Tuning a minibinder against a bacterial beta-propeller

The target is a bacterial protein of the beta-propeller fold lactonase family, possibly just one domain of it.

Target sequence: MASAPVSQRSNGATPFGFSFTPRGVLVVSEAFGGAPNGSAVSSYSLRDGQLTVRSGSVSTTQTAACWIVITKNGKFAYASNTGSNNISSYRVGSAGRLTLQEAVATPTGAGPIDMALNKNSRFLYVLNGGSDSLEVFRVDRGTGRLTPGTGVSGLPNGANGLVAR

Starting 72-residue minibinder: MIPGIQDYIQRYLASAVYGAGGPLDFNNKEKKKEKVEELREKYKNDPNKRILEYLDAIDKAIDTDSIAILPD

Predicted structure:
Amino acid sequence: MASAPVSQRSNGATPFGFSFTPRGVLVVSEAFGGAPNGSAVSSYSLRDGQLTVRSGSVSTTQTAACWIVITKNGKFAYASNTGSNNISSYRVGSAGRLTLQEAVATPTGAGPIDMALNKNSRFLYVLNGGSDSLEVFRVDRGTGRLTPGTGVSGLPNGANGLVAR
Amino acid sequence: MIPGIQDYIQRYLASAVYGAGGPLDFNNKEKKKEKVEELREKYKNDPNKRILEYLDAIDKAIDTDSIAILPD
């Protein structure tokens, strides 16, 4: 029997992108209506159809966090800050505690709106809707740091999902 | 919880709805609602009925600043 959908007020305003860790912790971006430097990320545990805040609205100090991706090992989350043209990184504890790791883990082109990690989380692909560009960053799976990658390789299916897939 | 096909589908749908109106148009509920209707029509005959169920949930979530999640 399939469980009913869960709909629950977001901890912070304007929830947007989300991802689950392998342990089932939900991580959600909160754009706060695009307020300058006002976006944040919350984490939740999900049990019996209820979300319980684990870390509430941990500020990016950046603008308009939209998409969230989480590394395969569950240790790092990345939020695309569409309004400030950069990516924030967070550490994610096994119980879901979020710590802002780097407010600006990397700058991006204009308007980063969609992100995807390849299946082993070694590469992060970022679609910059404002500059019509695709950037690739290498992911250090142990530290969570992002460094520029070289060229486009192995684009994930649905990377243009914000835009159609 | 381990992500599966259901999680992939709902993330795709959420991305399409919340991104409606273009980047930085976070408060355009009308465009988001229009996208929900577009997706309902697109998937009205899809054998995976959880798609339409999720679209109903996200439709309501738009009005209340809510998170909509479709559990397995």

The site includes the target's N-terminal strand, a hydrophobic patch around Phe18, Phe20 and Leu26, and a surface featuring Phe16 and Trp67. The binder pairs a short strand with target Val6 and Gln8 and lays its first helix across Phe16, Phe18 and Trp67.

Every structure and outcome here is computed, not measured in a lab. Each candidate is compared with the baseline, the best design so far. Mutations always refer to the binder.

Candidate 1. Problem: Are R11D, R50H and E53Q predicted to improve on the baseline? Solution: No, they are a step backward. In the first helix, Arg11 hydrogen-bonds to target Phe18, Ser19 and Ile68, whereas the shorter aspartate only rests against Trp67. In the third helix, His50 loses arginine's hold on target Ala2 and Ser3. Either loss could matter.

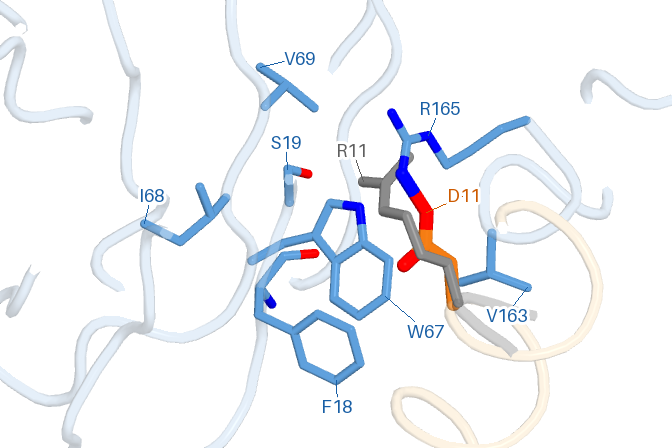
R11D near target Phe18, Ser19 and Trp67, with the old side chain gray, the new one orange and target residues blue. These views use one predicted model apiece and draw its polar contacts as dashes; the text goes by what most predictions agree on, which may be fewer bonds.

Candidate 2. Problem: What is the net effect of Q10I, A57L and A68W? Solution: A large predicted loss in binding. The binder has no reliable placement. Its strand residue Ala68 only grazes target Val6, and tryptophan may be too bulky there.

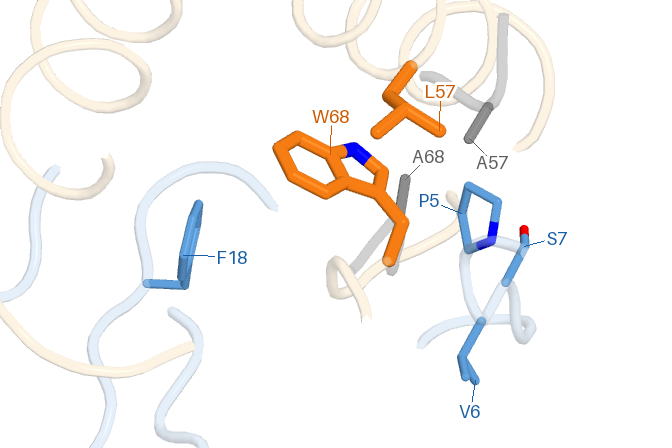
A68W and A57L beside target Pro5, Val6, Ser7 and Phe18.

Candidate 3. Problem: True or false: R50K, T64I and A68G would outperform the baseline. Solution: False, they are predicted to fall far short. No dependable bound arrangement emerges. Flexible glycine may loosen the binder's strand, and lysine may not reproduce Arg50's hydrogen bond to target Ser3.

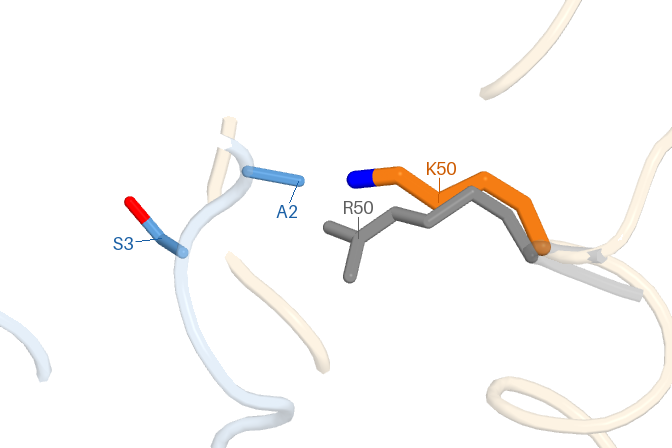
R50K, overlaid on the baseline pose, near target Ala2 and Ser3.

Candidate 4. Problem: True or false: I2L, A57Y and P71T would boost affinity. Solution: False, predicted affinity stays about level. Tyr57 adds contact with target Ser7, while Thr71 keeps Val6 but gives up Ser3 and Pro5. These changes may cancel, and position 2 makes no lasting contact either way.

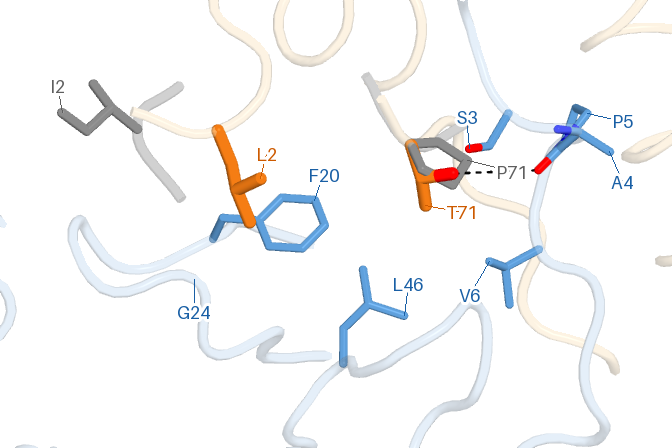
P71T and I2L with target Ser3, Pro5, Val6 and Phe20.

Candidate 5. Problem: Are L24Y, D65Y and A68M positive, negative or null for affinity? Solution: Strongly negative in the prediction. The binder's position becomes uncertain. Its loop residue Asp65 normally hydrogen-bonds to the backbone of target Ser10 and Thr14, a fit that bulky tyrosine could disrupt, though the other mutations may contribute.

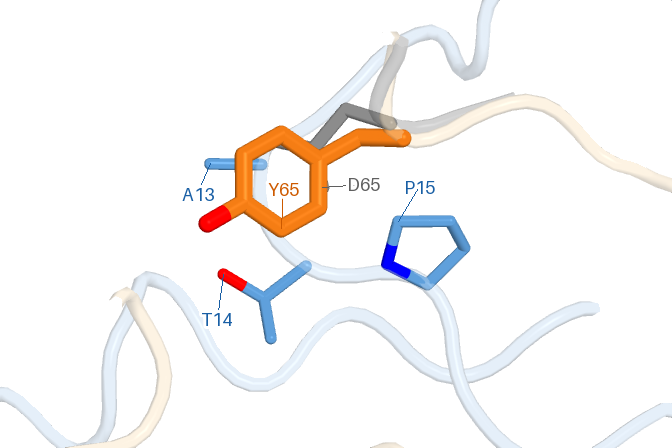
D65Y beside target Ala13, Thr14 and Pro15.

Candidate 6. Problem: Are M1E, E53Q and A61L predicted to be an improvement? Solution: No, they set the design back. Gln53 still meets target Pro5 and Leu61 settles against Ser7, but binder Ser66 loses its packing against target Gln8. The larger leucine may disturb the strand pairing.

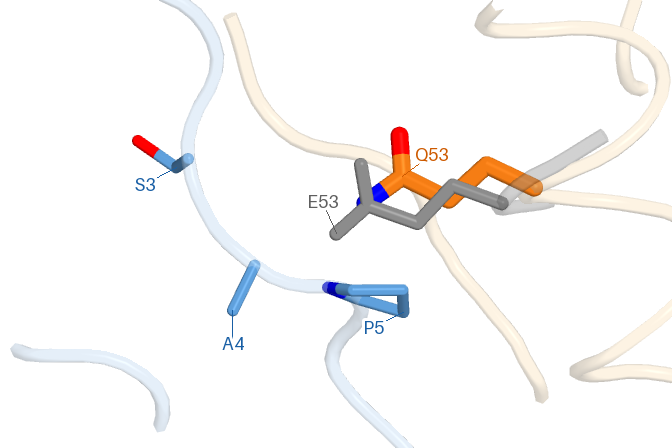
E53Q near target Ser3, Ala4 and Pro5.

Candidate 7. Problem: What do Q10D, F26Y and D72E do to binding overall? Solution: They bring a predicted net loss. Tyr26 lacks the contacts phenylalanine makes from this loop to target Ala31, Gly34 and Cys66, perhaps because its hydroxyl fits poorly. Asp10 also retreats from target Phe18, and Glu72 loses the hydrogen bond to Ser3.

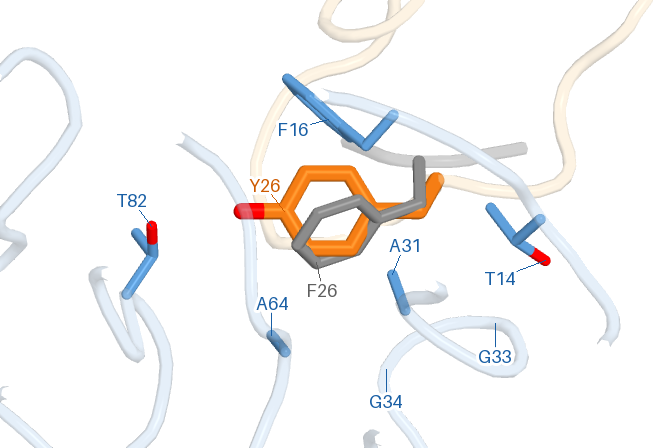
F26Y among target Phe16, Ala31, Gly33 and Ala64.

Candidate 8. Problem: True or false: Y8R, A57L and I69L would beat the baseline. Solution: False, the prediction is roughly a tie. Leu69 preserves the backbone pairing with target Val6 and the packing against Phe18, Phe20 and Leu26, as a similar hydrophobic residue might. Leu57 still meets target Pro5. The starting design remains the baseline.

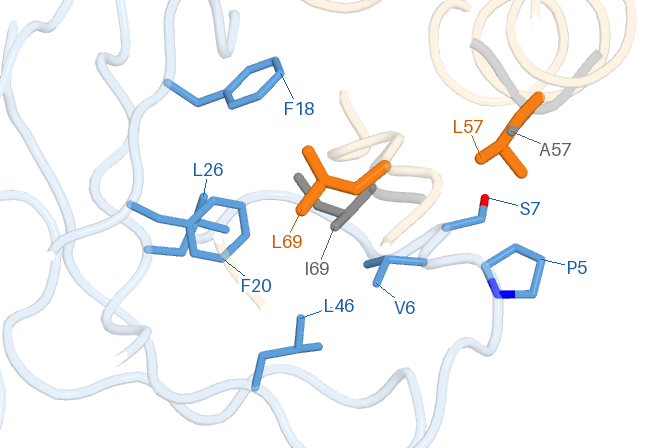
I69L and A57L with target Pro5, Val6, Phe18, Phe20 and Leu26.

Candidate 9. Problem: True or false: Y18L, P71S and D72N would raise affinity. Solution: True, predicted affinity goes up. Leu18 keeps the first helix against target Phe16, while Ser71 and Asn72 in the tail now only brush the target. Removing a negative charge might help, but the contacts do not explain the gain. All three mutations enter the baseline.

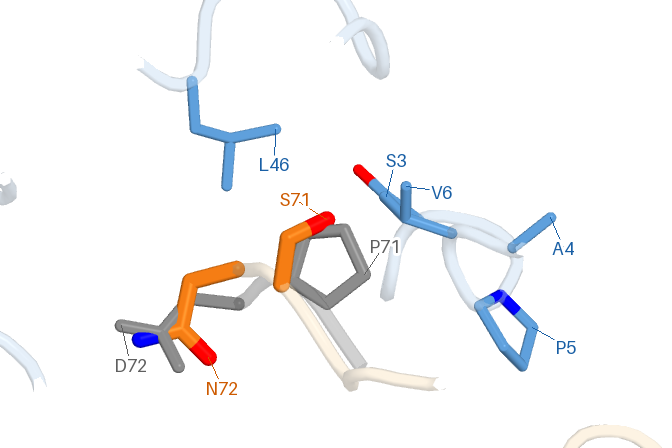
P71S and D72N near target Ser3, Ala4, Val6 and Leu46.

Candidate 10. Problem: How do R11F, E53Y and D65S rate for affinity? Solution: Strongly negative, by prediction. No trustworthy pose remains to inspect. In the baseline, Arg11 lies against target Phe18 and Trp67, and Asp65 grips the loop around Thr14, so either replacement could be costly.

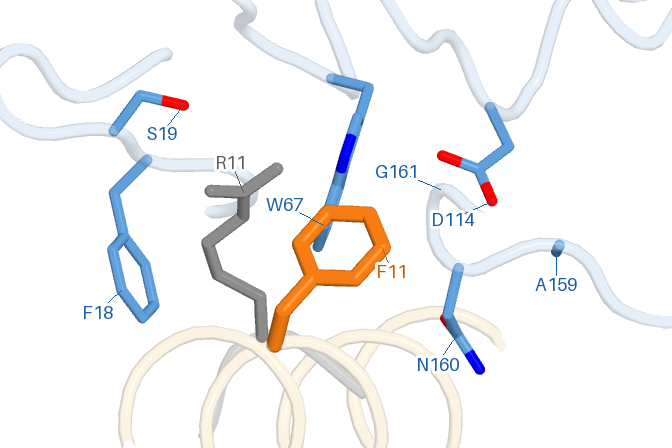
R11F, overlaid on the baseline pose, near target Phe18, Trp67 and Asp114.

Candidate 11. Problem: Are L18F, L24P and F26P expected to improve on the baseline? Solution: No, the design does worse. Binder Phe18 still meets target Phe16, but Pro24 leaves target Thr82, and Pro26 retains only Phe16 and Ala31. The rigid prolines may reshape the binder's loop unfavorably.

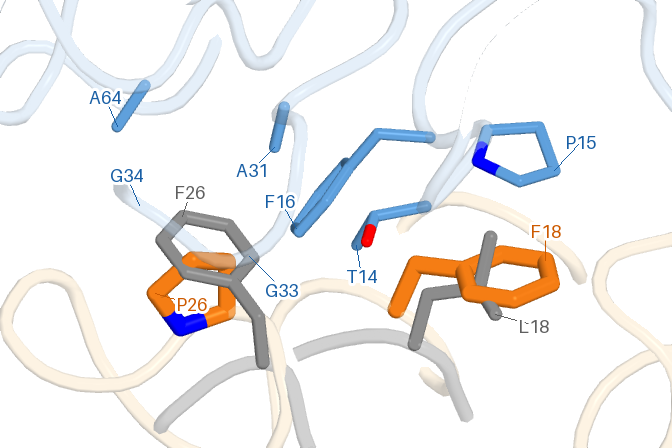
F26P and L18F near target Phe16, Ala31 and Gly33.

Candidate 12. Problem: What is the net effect of F26I, S66T and A68V? Solution: A predicted gain in binding. Ile26 sits against target Phe16 and Cys66, Thr66 adds Ser7, and Val68 touches the target only lightly. New hydrogen bonds join binder Ser15 to target Asp114 and binder Asn27 to target Gly33. Beta-branched threonine and valine favor strands, which may help, though no mutation is tested alone. All three join the baseline.

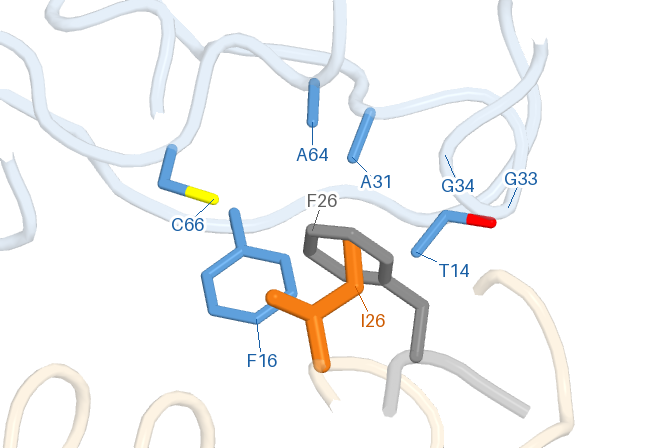
F26I among target Phe16, Gly33, Ala64 and Cys66.

Candidate 13. Problem: True or false: Y12W, L18V and I67M would outperform the baseline. Solution: False, they are predicted to underperform badly. The binder shifts: Val18 meets target Ile113 instead of Phe16, and Arg11 and Ala14 come off target Phe18. Met67 keeps its strand pairing but loses target Leu51, suggesting a poorer fit than isoleucine.

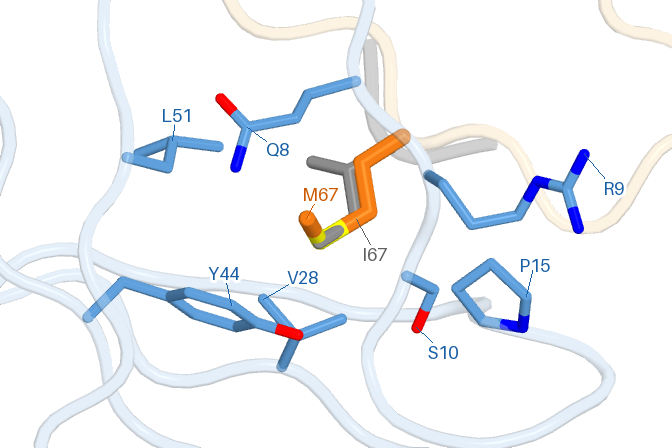
I67M among target Gln8, Val28, Tyr44 and Leu51.

Candidate 14. Problem: True or false: L18V, R50Q and E53Y would boost affinity. Solution: False, predicted affinity drops sharply. Gln50 keeps target Ala2 but loses the hydrogen bond to Ser3. Val18 still meets target Phe16, and Tyr53 only skims Pro5. The lost bond may contribute, but the contacts hardly explain so large a drop.

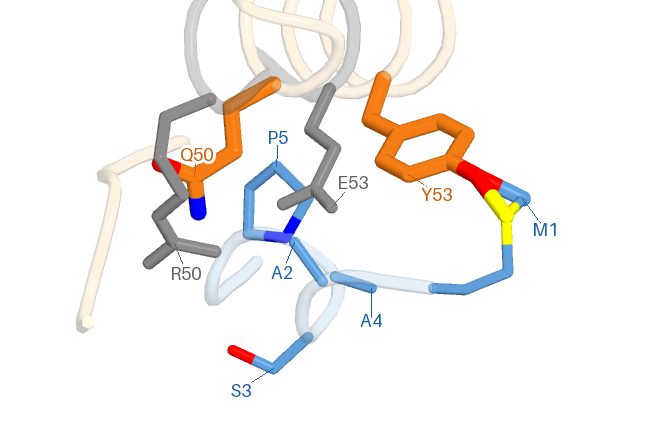
R50Q and E53Y beside target Ala2, Ser3 and Pro5.

Candidate 15. Problem: Are R11G, S15A and N72H positive, negative or null for predicted affinity? Solution: Negative. Ala15 stays against target Trp67 but has no hydroxyl to bond with Asp114. Gly11 gives up most contact with target Phe18 and may also destabilize the first helix.

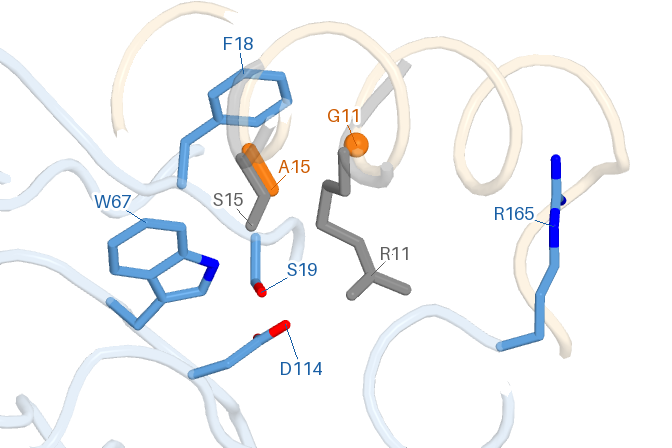
S15A and R11G near target Phe18, Trp67 and Asp114.

Candidate 16. Problem: Are Y12F, G19A and N27S predicted to improve matters? Solution: No, they are a large step backward. Ser27 loses the hydrogen bond to target Gly33, and Phe12 and Ala19 make no lasting contact. Binder Ser15 also loses its bond to target Asp114, so the first helix may sit less well.

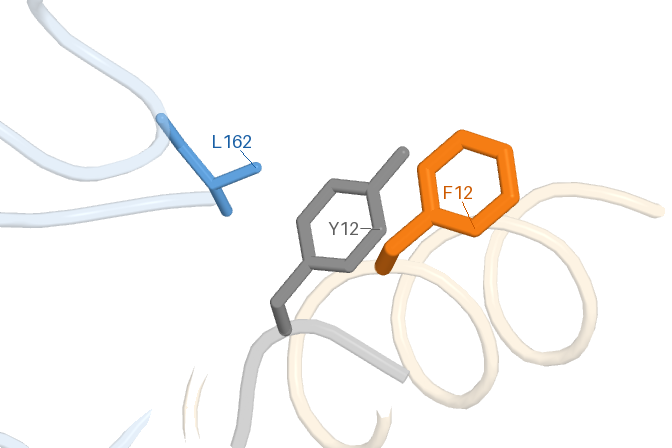
Y12F near target Leu162.

Candidate 17. Problem: What is the overall effect of Y12M, R50L and T66S? Solution: A large predicted loss in binding. Leucine's side chain cannot replace Arg50's hydrogen bond to target Ser3. Ser66 only grazes target Ser7 and Gln8, and Met12 loses a faint contact with Leu162. The damage may be shared.

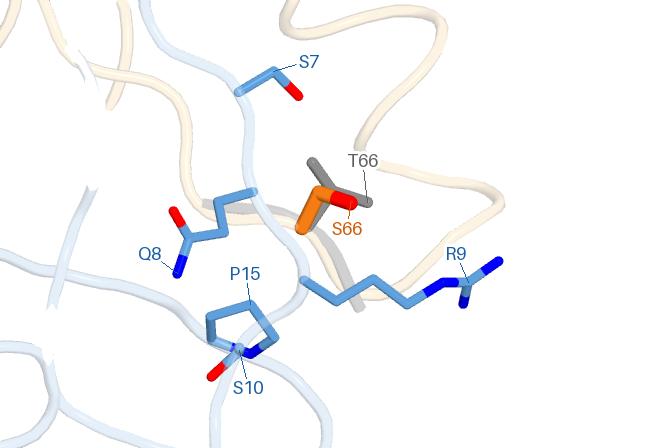
T66S beside target Ser7, Gln8 and Arg9.

The best design is candidate 12, which carries Y18L, F26I, S66T, A68V, P71S and D72N. It is predicted to bind far better than the start, with a confidently modelled interface.

Final sequence: MIPGIQDYIQRYLASAVLGAGGPLDINNKEKKKEKVEELREKYKNDPNKRILEYLDAIDKAIDTDTIVILSN

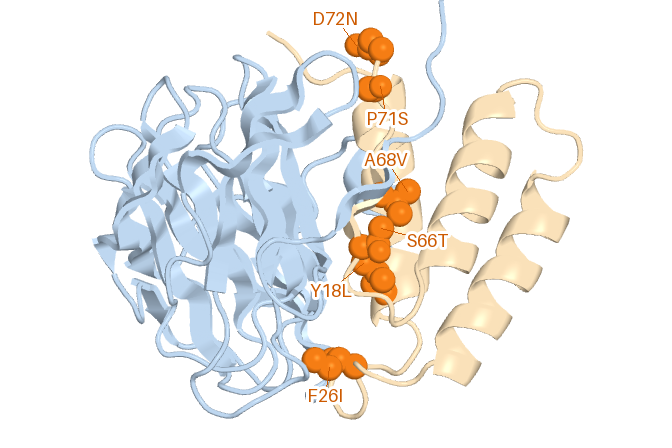
The final complex, with the target pale blue, the binder pale orange and side chains that differ from the start as orange spheres.

So what does this target want? The predictions favor a binder strand paired with its N-terminal strand. Hydrophobic Ile67 packs against target Val28, Tyr44 and Leu51, and Ile69 against Phe18, Phe20 and Leu26, where leucine also seems acceptable. Beta-branched Thr66 and Val68 appear to suit this strand, while Asp65 and Arg50 supply hydrogen bonds to the target's backbone.

Across the rest of the site, the favored binder sets aliphatic Leu18 and Ile26 against target Phe16 and the long Arg11 side chain against target Phe18. Small polar Ser15 and Asn27 hydrogen-bond to target Asp114 and Gly33.

The predictions discourage tryptophan, methionine or glycine at binder position 68, valine at 18, and paired prolines at 24 and 26. Every candidate replacing Arg11, Tyr12, Arg50 or Asp65 also fares worse, although Tyr12's slight contact does not explain why. Because the mutations always come in groups, these preferences remain inferences.